A phenylalanine in a loop of the target, a DUF4238 domain-containing protein, stood out in this binding site: side chains from two helices of a 65-residue minibinder gathered around its ring.

Target sequence: MSFEPTSDNNYYMLTKKQHFHLKAILKRFTSNNLLQVNFKGAETKSFGVKGKCFLGNRAWSQECESLVSHPIEEKFLTEVKRIESGNSISDHEAISHYHLLWYLRWQYSINEAEDSQLFNNVPCVTLDKNTEELIESLGKVPVRSGGKIAGRFTATQEIKKLLTDNKDLYSGYQWQVLESNGEKFISADCNGNSMGMAISPKYYLRAVKNIEEEHRVINNAEVHEINRKSIEIAQNFYFGCNES

Starting binder sequence: MTKEEVERILNDIIQASDAAYEDPSLFRHFQDVVNAGAEEAKDDPDTQMRIFGLLQPLLSRLLTR

Modelled complex:
């Protein structure tokens, strides 16, 4: 099961709080270390960036955290910082890569990957939990009795494959920066079928095919329409600044 | 099982793993070779343990490359 807990001591320090959306982005929406989360059809609550609603529960393996996600997130954050400093985007693929990673991690955070039966006739000794966690901490995949691997390793393999196979989804697109002149952007929990992403209360990124203006300051009506679409796209919740 | 039979099974698995490492489309062939060897060894616990021990590094190499 991909949602299985670590051993109590977590000796090999596996990542237990797996953000499906980058913590650094969530932090940009905080005020006094809190952001406001609206659960669609239910209450609005305030959370810090480590609120359970932002986390997968060991939904993918340590390889995905350390070797797949980290490089994509670093390149993306470099572009976010450029935008916040008034610079143009230098690497549009970094934004597209992260946009796809956000979607894929969100999918596996809510849809548990099943264990994979890779071999049919391999009877074997069950590895103890500490040995499995050591193997995972090295970015590797332990094989279990009966020829299975746990679902979180399946999720990692699917994420890697889909990141590679769907690079062309963004072919011909460039990211346009939309800057608010007053009202604040909110963000959906997932990007769904949207070619957009709120990166802070001030900035929204939109993929377009024929970019004429790389950076636009937009009015409140335009921000409200983008936020309305974000609410529509959100599956479980949307979030924003407490002090809107 | 004879020593010759056991060594053939293990060598076939290693060769299928090496082939799948060079050509990922051969992963299914690797699975088929492992399954066939495990079936041949179904009544030989010592060979079963050797297959299992071999799979740990071979599978990790294929999945994490």
């Amino acid at each position: 099961m991909s949602f299985e807990p670590t051993s109590d001591n977590n000796y090999y320090m596996l990542t237990k709080k797996q953000h499906f959306h980058l913590k650094a982005i969530l932090k940009r929406f905080t005020s006094n270390n809190l952001l406001q989360v609206n659960f669609k059809g239910a209450e609005t609550k305030s959370f810090g960036v480590k609120g359970k609603c932002f986390l997968g529960n060991r939904a993918w393996s340590q390889e995905c955290e350390s070797l797949v996600s980290h490089p994509i997130e670093e390149k993306f954050l470099t572009e976010v910082k450029r935008i916040e400093s008034g610079n143009s985007i230098s690497d549009h693929e970094a934004i597209s890569h992260y946009h796809l990673l956000w979607y894929l991690r969100w999918q596996y955070s809510i849809n548990e990957a099943e264990d994979s039966q890779l071999f049919n006739n391999v009877p074997c000794v069950t590895l103890d939990k500490n040995t499995e966690e050591l193997i995972e901490s090295l970015g590797k995949v332990p094989v279990r009795s009966g020829g299975k691997i746990a679902g979180r390793f399946t999720a990692t393999q699917e994420i890697k494959k889909l990141l590679t196979d769907n690079k062309d989804l963004y072919s011909g697109y460039q990211w346009q920066v939309l800057e608010s002149n007053g009202e604040k952007f909110i963000s959906a929990d997932c990007n769904g079928n949207s070619m957009g992403m709120a990166i802070s209360p001030k900035y929204y990124l939109r993929a377009v095919k024929n970019i004429e203006e790389e950076h636009r300051v937009i009015n409140n009506a335009e921000v409200h329409e983008i936020n309305r679409k974000s609410i529509e796209i959100a599956q479980n919740f949307y979030f924003g600044c407490n002090e809107s | 099982m004879t020593k010759e039979e056991v060594e053939r099974i293990l060598n076939d698995i290693i060769q299928a793993s090496d082939a799948a490492y060079e050509d990922p489309s051969l992963f299914r062939h690797f699975q088929d070779v492992v399954n066939a060897g495990a079936e041949e060894a179904k009544d030989d616990p010592d060979t079963q343990m050797r297959i299992f021990g071999l799979l740990q590094p071979l599978l990790s190499r294929l999945l994490t490359r």

Every structure and every change in binding described here was computed, and none was measured.

That phenylalanine was F119, enclosed by the binder's F30, Q31 and V34 from helix 2 and L55 and L59 from helix 3. Loops often leave backbone groups free to hydrogen-bond, and the binder's Q31, N35, Q56 and S60 paired with the backbone of target L118, N120, V143 and V141, respectively. Each variant was made from, and compared with, the best design so far, called the incumbent. All substitutions were in the binder.

The first variant combined L55V and Q56N in helix 3, and the modelled interaction got weaker. L55 had rested on target F119, while Q56 had touched target V143 and bonded to its backbone. The variant could not be placed reliably on the target. Both substitutions kept the chemistry but shortened the side chain, so lost reach was a plausible cause, though neither could be blamed alone.

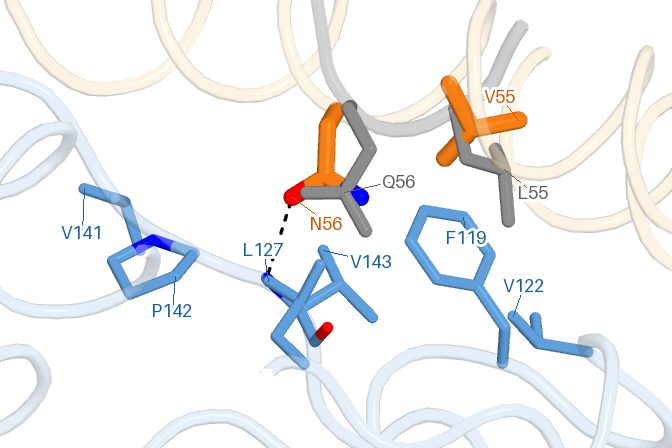
Q56N and L55V near target F119 and V143, with old side chains in gray, new ones in orange and target residues in blue. These views use one predicted model apiece and draw its polar contacts as dashes; the text follows the consensus of the predictions, so the two can differ.

S60L, also in helix 3, was expected to be a far weaker binder. The serine had lain against target K140 and hydrogen-bonded to the backbone of V141. No dependable arrangement emerged with leucine, which lacks a hydroxyl and was probably too bulky to sit so close to the target's main chain.

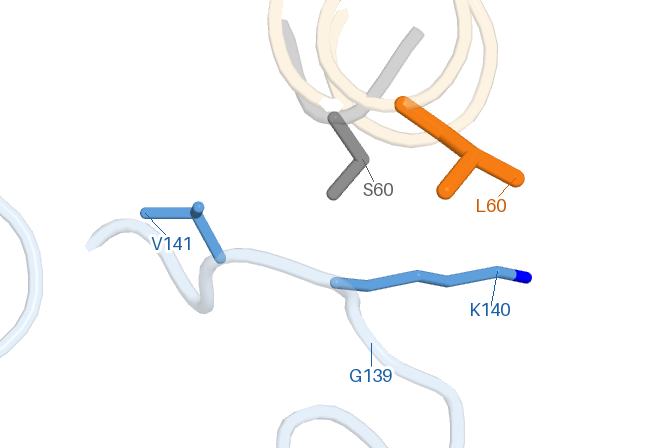
S60L beside target G139, K140 and V141.

With N11D in helix 1 and E39K in helix 2, the modelled interaction got stronger, and this variant became the incumbent. Neither position held a lasting contact with the target before or after, although binder N35 gained one with target F119. The contacts did not clearly explain the improvement.

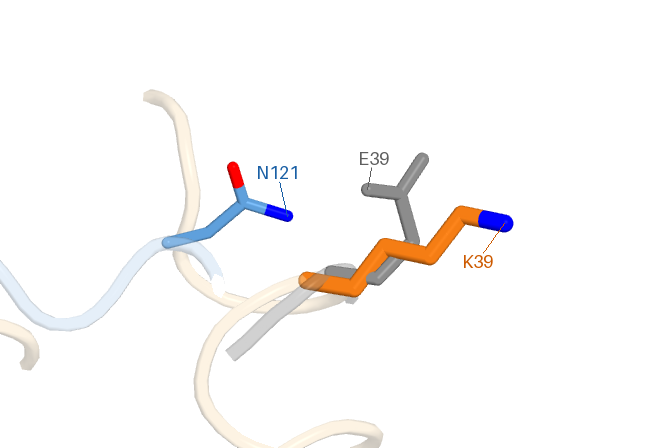
E39K near target N121.

T64Y, in the loop after helix 3, weakened the modelled interaction. Threonine had touched target E63. Tyrosine kept that contact, reached target G139, K140, V141, F153 and T156, hydrogen-bonded to S61, and bonded through its backbone to K160. Meanwhile, binder L63 lost its own backbone bond to K160, and binder Q31 no longer lay against F119. Fitting the ring in may have disturbed interactions worth more than those it added.

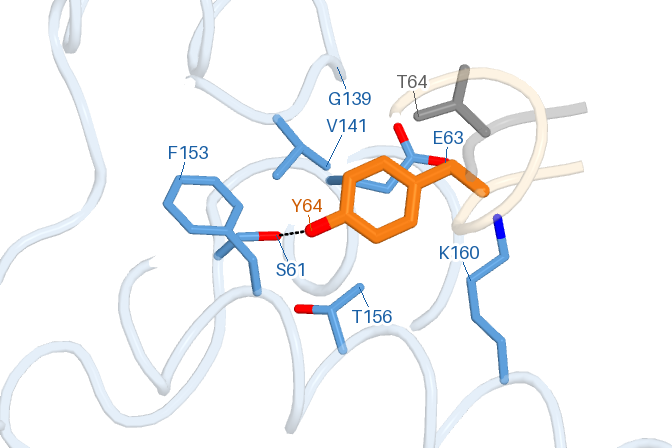
T64Y among target S61, E63, V141, F153 and K160.

L63K, at the end of helix 3, made the modelled interaction far weaker. Leucine had nestled against target V141 and Q157, with its backbone bonded to K160, whereas the lysine variant had no trustworthy placement. A positive charge was presumably costly to bury beside a valine and close to another lysine.

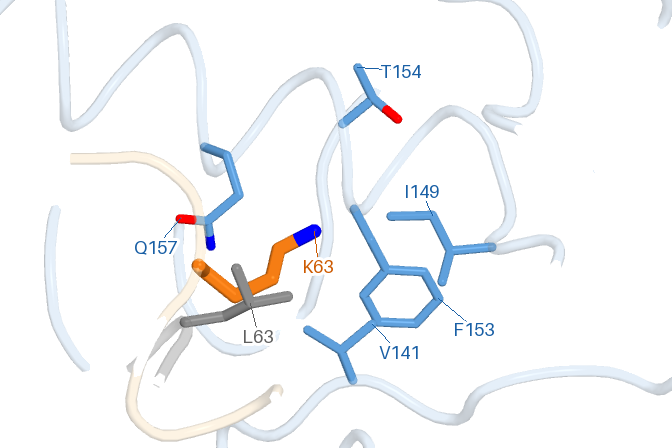
L63K near target V141, I149, F153 and Q157.

A38F in helix 2 was expected to be a stronger binder and was carried forward. In the incumbent, alanine had touched only target N121, but phenylalanine extended across N121, V122 and P123. Binder F52 also gained contact with target R144, and binder L55 with target V143. The ring likely covered nonpolar valine and proline surface that a methyl group had left exposed.

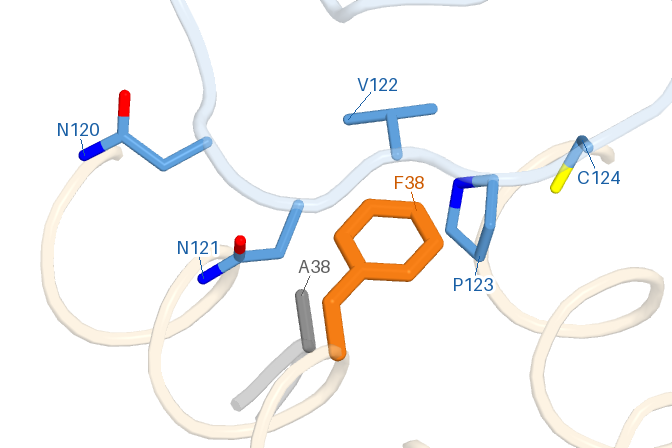
A38F alongside target N121, V122 and P123.

When L59M was introduced in helix 3, the modelled interaction got weaker. Leucine had contacted target L118, F119 and V143, and methionine retained F119 and V143, while binder F52 picked up target V125. The longer, more flexible side chain may have fitted this hydrophobic spot less well, or been more costly to hold in place.

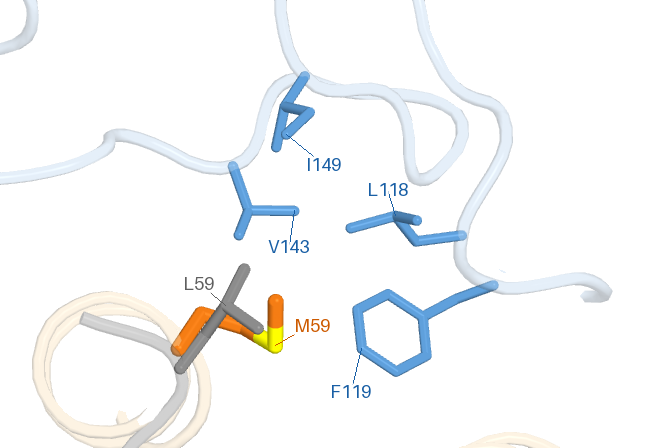
L59M among target L118, F119, V143 and I149.

Pairing F52W with L63V, both in helix 3, gave a much weaker modelled interaction. F52 had lain against target V122, L127, V143 and R144, and tryptophan exchanged L127 for S145. V63 kept the same partners and backbone bonds as leucine. The larger ring may have shifted away from a useful hydrophobic contact, or the shorter valine may have filled its space less fully. The variant did not separate these possibilities.

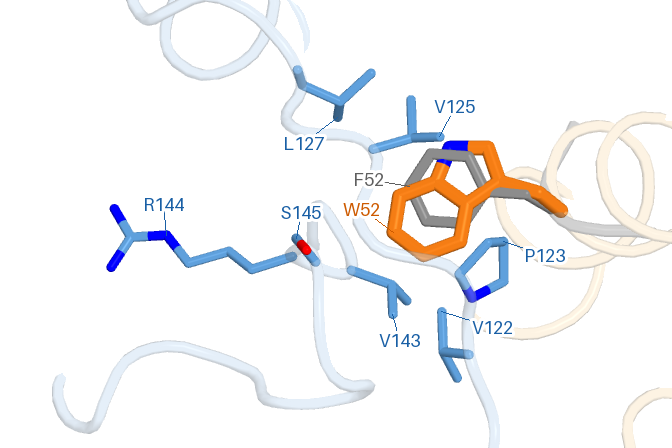
F52W near target V122, L127, V143, R144 and S145.

S17A in helix 1 left the modelled interaction essentially unchanged, and the incumbent stayed. Neither serine nor alanine engaged the target persistently, so removing the hydroxyl apparently cost the interface nothing.

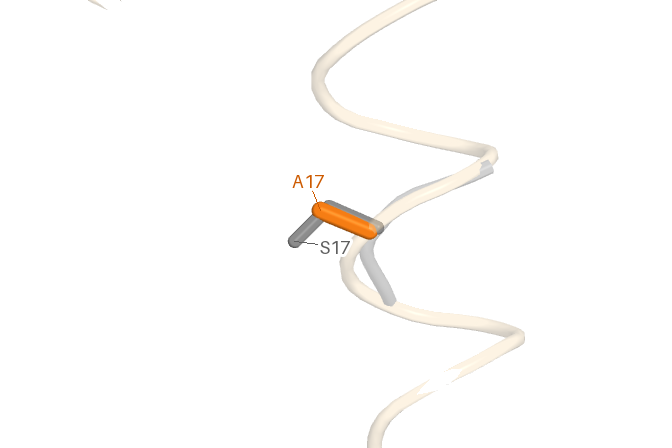
S17A, with no target residue close enough to be drawn.

With L59V in helix 3, the modelled interaction got stronger, giving a new incumbent. Valine kept target F119 and V143 and gave up L118. Methionine had done the same, so losing L118 could not by itself explain either outcome. Shape was the likelier difference: a compact, branched side chain may have let the helix settle more comfortably against the loops.

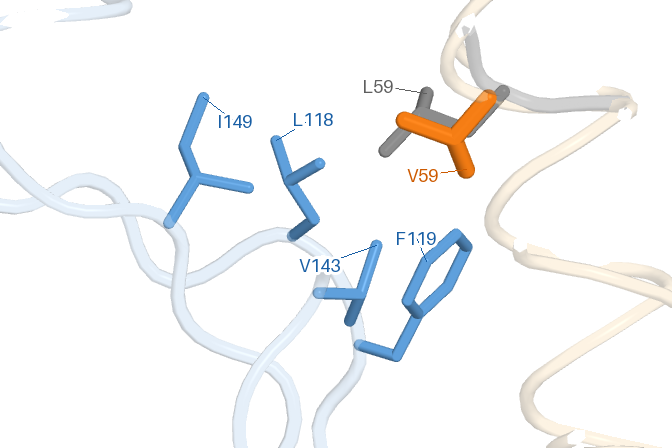
L59V among target L118, F119, V143 and I149.

D11N with K39E, which restored the starting residues at both positions, was expected to bind about as well as the incumbent and was not kept. Position 11 still had no stable contact, and either residue at 39 only grazed target N121. The earlier advantage of D11 and K39 was therefore not evident once F38 and V59 were present, for reasons the contacts did not reveal.

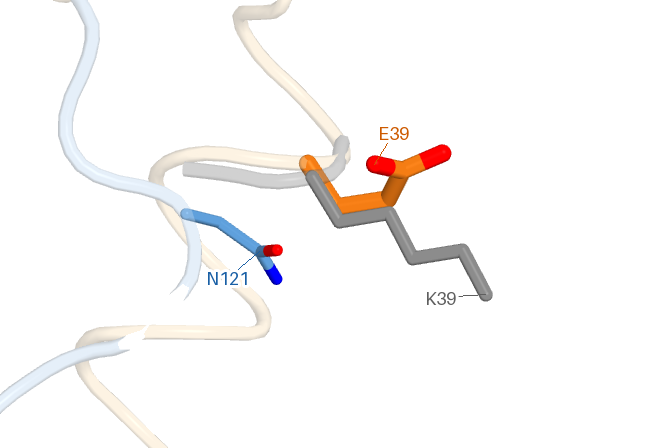
K39E near target N121.

G53L in helix 3 made no appreciable difference to the modelled interaction, so glycine remained. Neither residue settled against the target. Binder L55 lost its contact with target V143, seemingly at little cost.

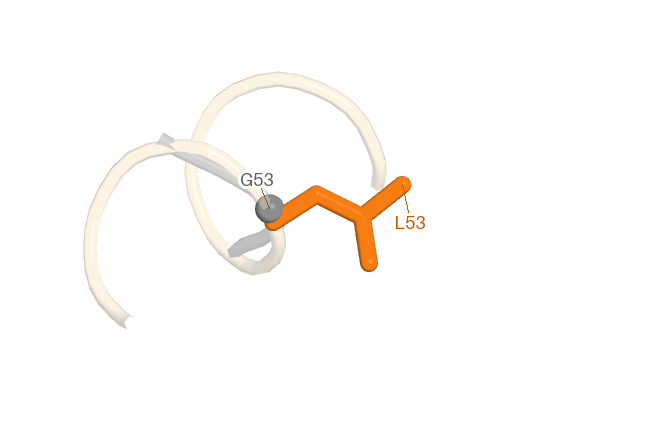
G53L, with no target residue near enough to appear.

D11N alone was predicted to bind much like the incumbent, which was retained. Both acid and amide stayed out of regular contact with the target, suggesting that this charge on helix 1 mattered little here.

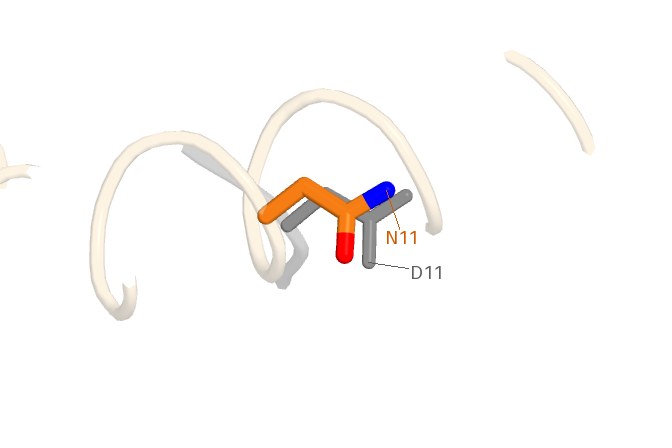
D11N, with no target residue within drawing distance.

Combining D11N with G53L also left the modelled interaction about level, and neither was adopted. Both positions still lacked a sustained contact, and binder L55 again lost target V143, as it had with G53L alone.

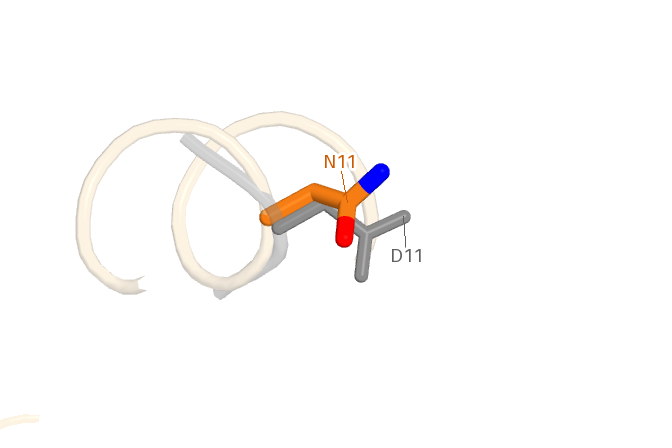
D11N in the variant with G53L, with no target residue close enough to be shown.

Q31W in helix 2 with Q48L in helix 3 was expected to be a far weaker binder. Q31 had bonded to the backbone of target L118 while leaning on F119, and Q48 had touched target P123. The variant's position on the target was uncertain. Tryptophan probably could not reproduce glutamine's hydrogen bond and may have crowded F119, but Q48L could have contributed too.

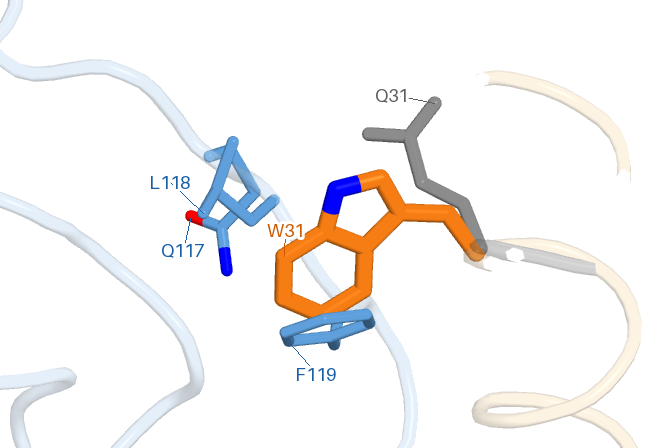
Q31W near target Q117, L118 and F119, with the variant laid onto the incumbent's pose.

The best design overall carried N11D, A38F, E39K and L59V. It was expected to be a far stronger binder than the start, and its interface was predicted with confidence.

Final binder sequence: MTKEEVERILDDIIQASDAAYEDPSLFRHFQDVVNAGFKEAKDDPDTQMRIFGLLQPLVSRLLTR

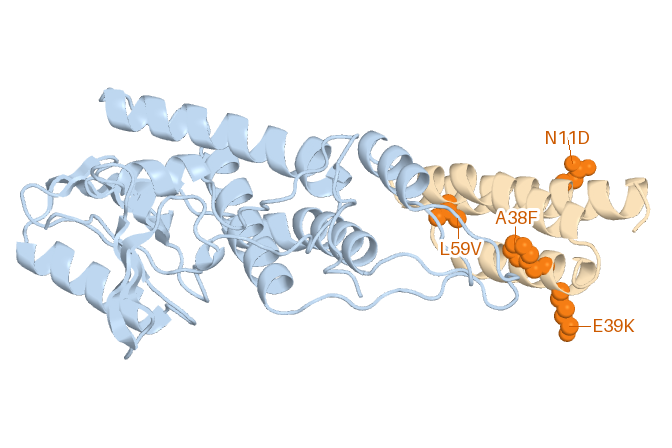
The whole final complex, with the target in pale blue, the binder in pale orange and side chains that differ from the start as orange spheres.

The predictions favored a binder that enclosed target F119 with hydrophobic side chains at 30, 34, 55 and 59, with valine preferred to leucine, and leucine to methionine, at 59. They favored phenylalanine at 38, spread over target N121 to P123. The best design also kept F52 against target V122, V125, L127, V143 and R144, and L63 against target V141 and Q157. Among these nonpolar contacts, the binder's polar Q31, N35, Q56 and S60 hydrogen-bonded to the backbone of the target's loops.

The predictions disfavored leucine in place of the small hydroxyl-bearing side chain at 60, lysine at 63, and tyrosine at 64 despite its added contacts. They also went against shortening 55 and 56 together, F52W with L63V, and Q31W with Q48L. Positions 17 and 53 tolerated the substitutions tried, as did 11 and 39 in the final design. Overall, the modelled interaction was strongest when hydrophobic side chains were sized to their places and the hydrogen bonds to the target's backbone stayed intact.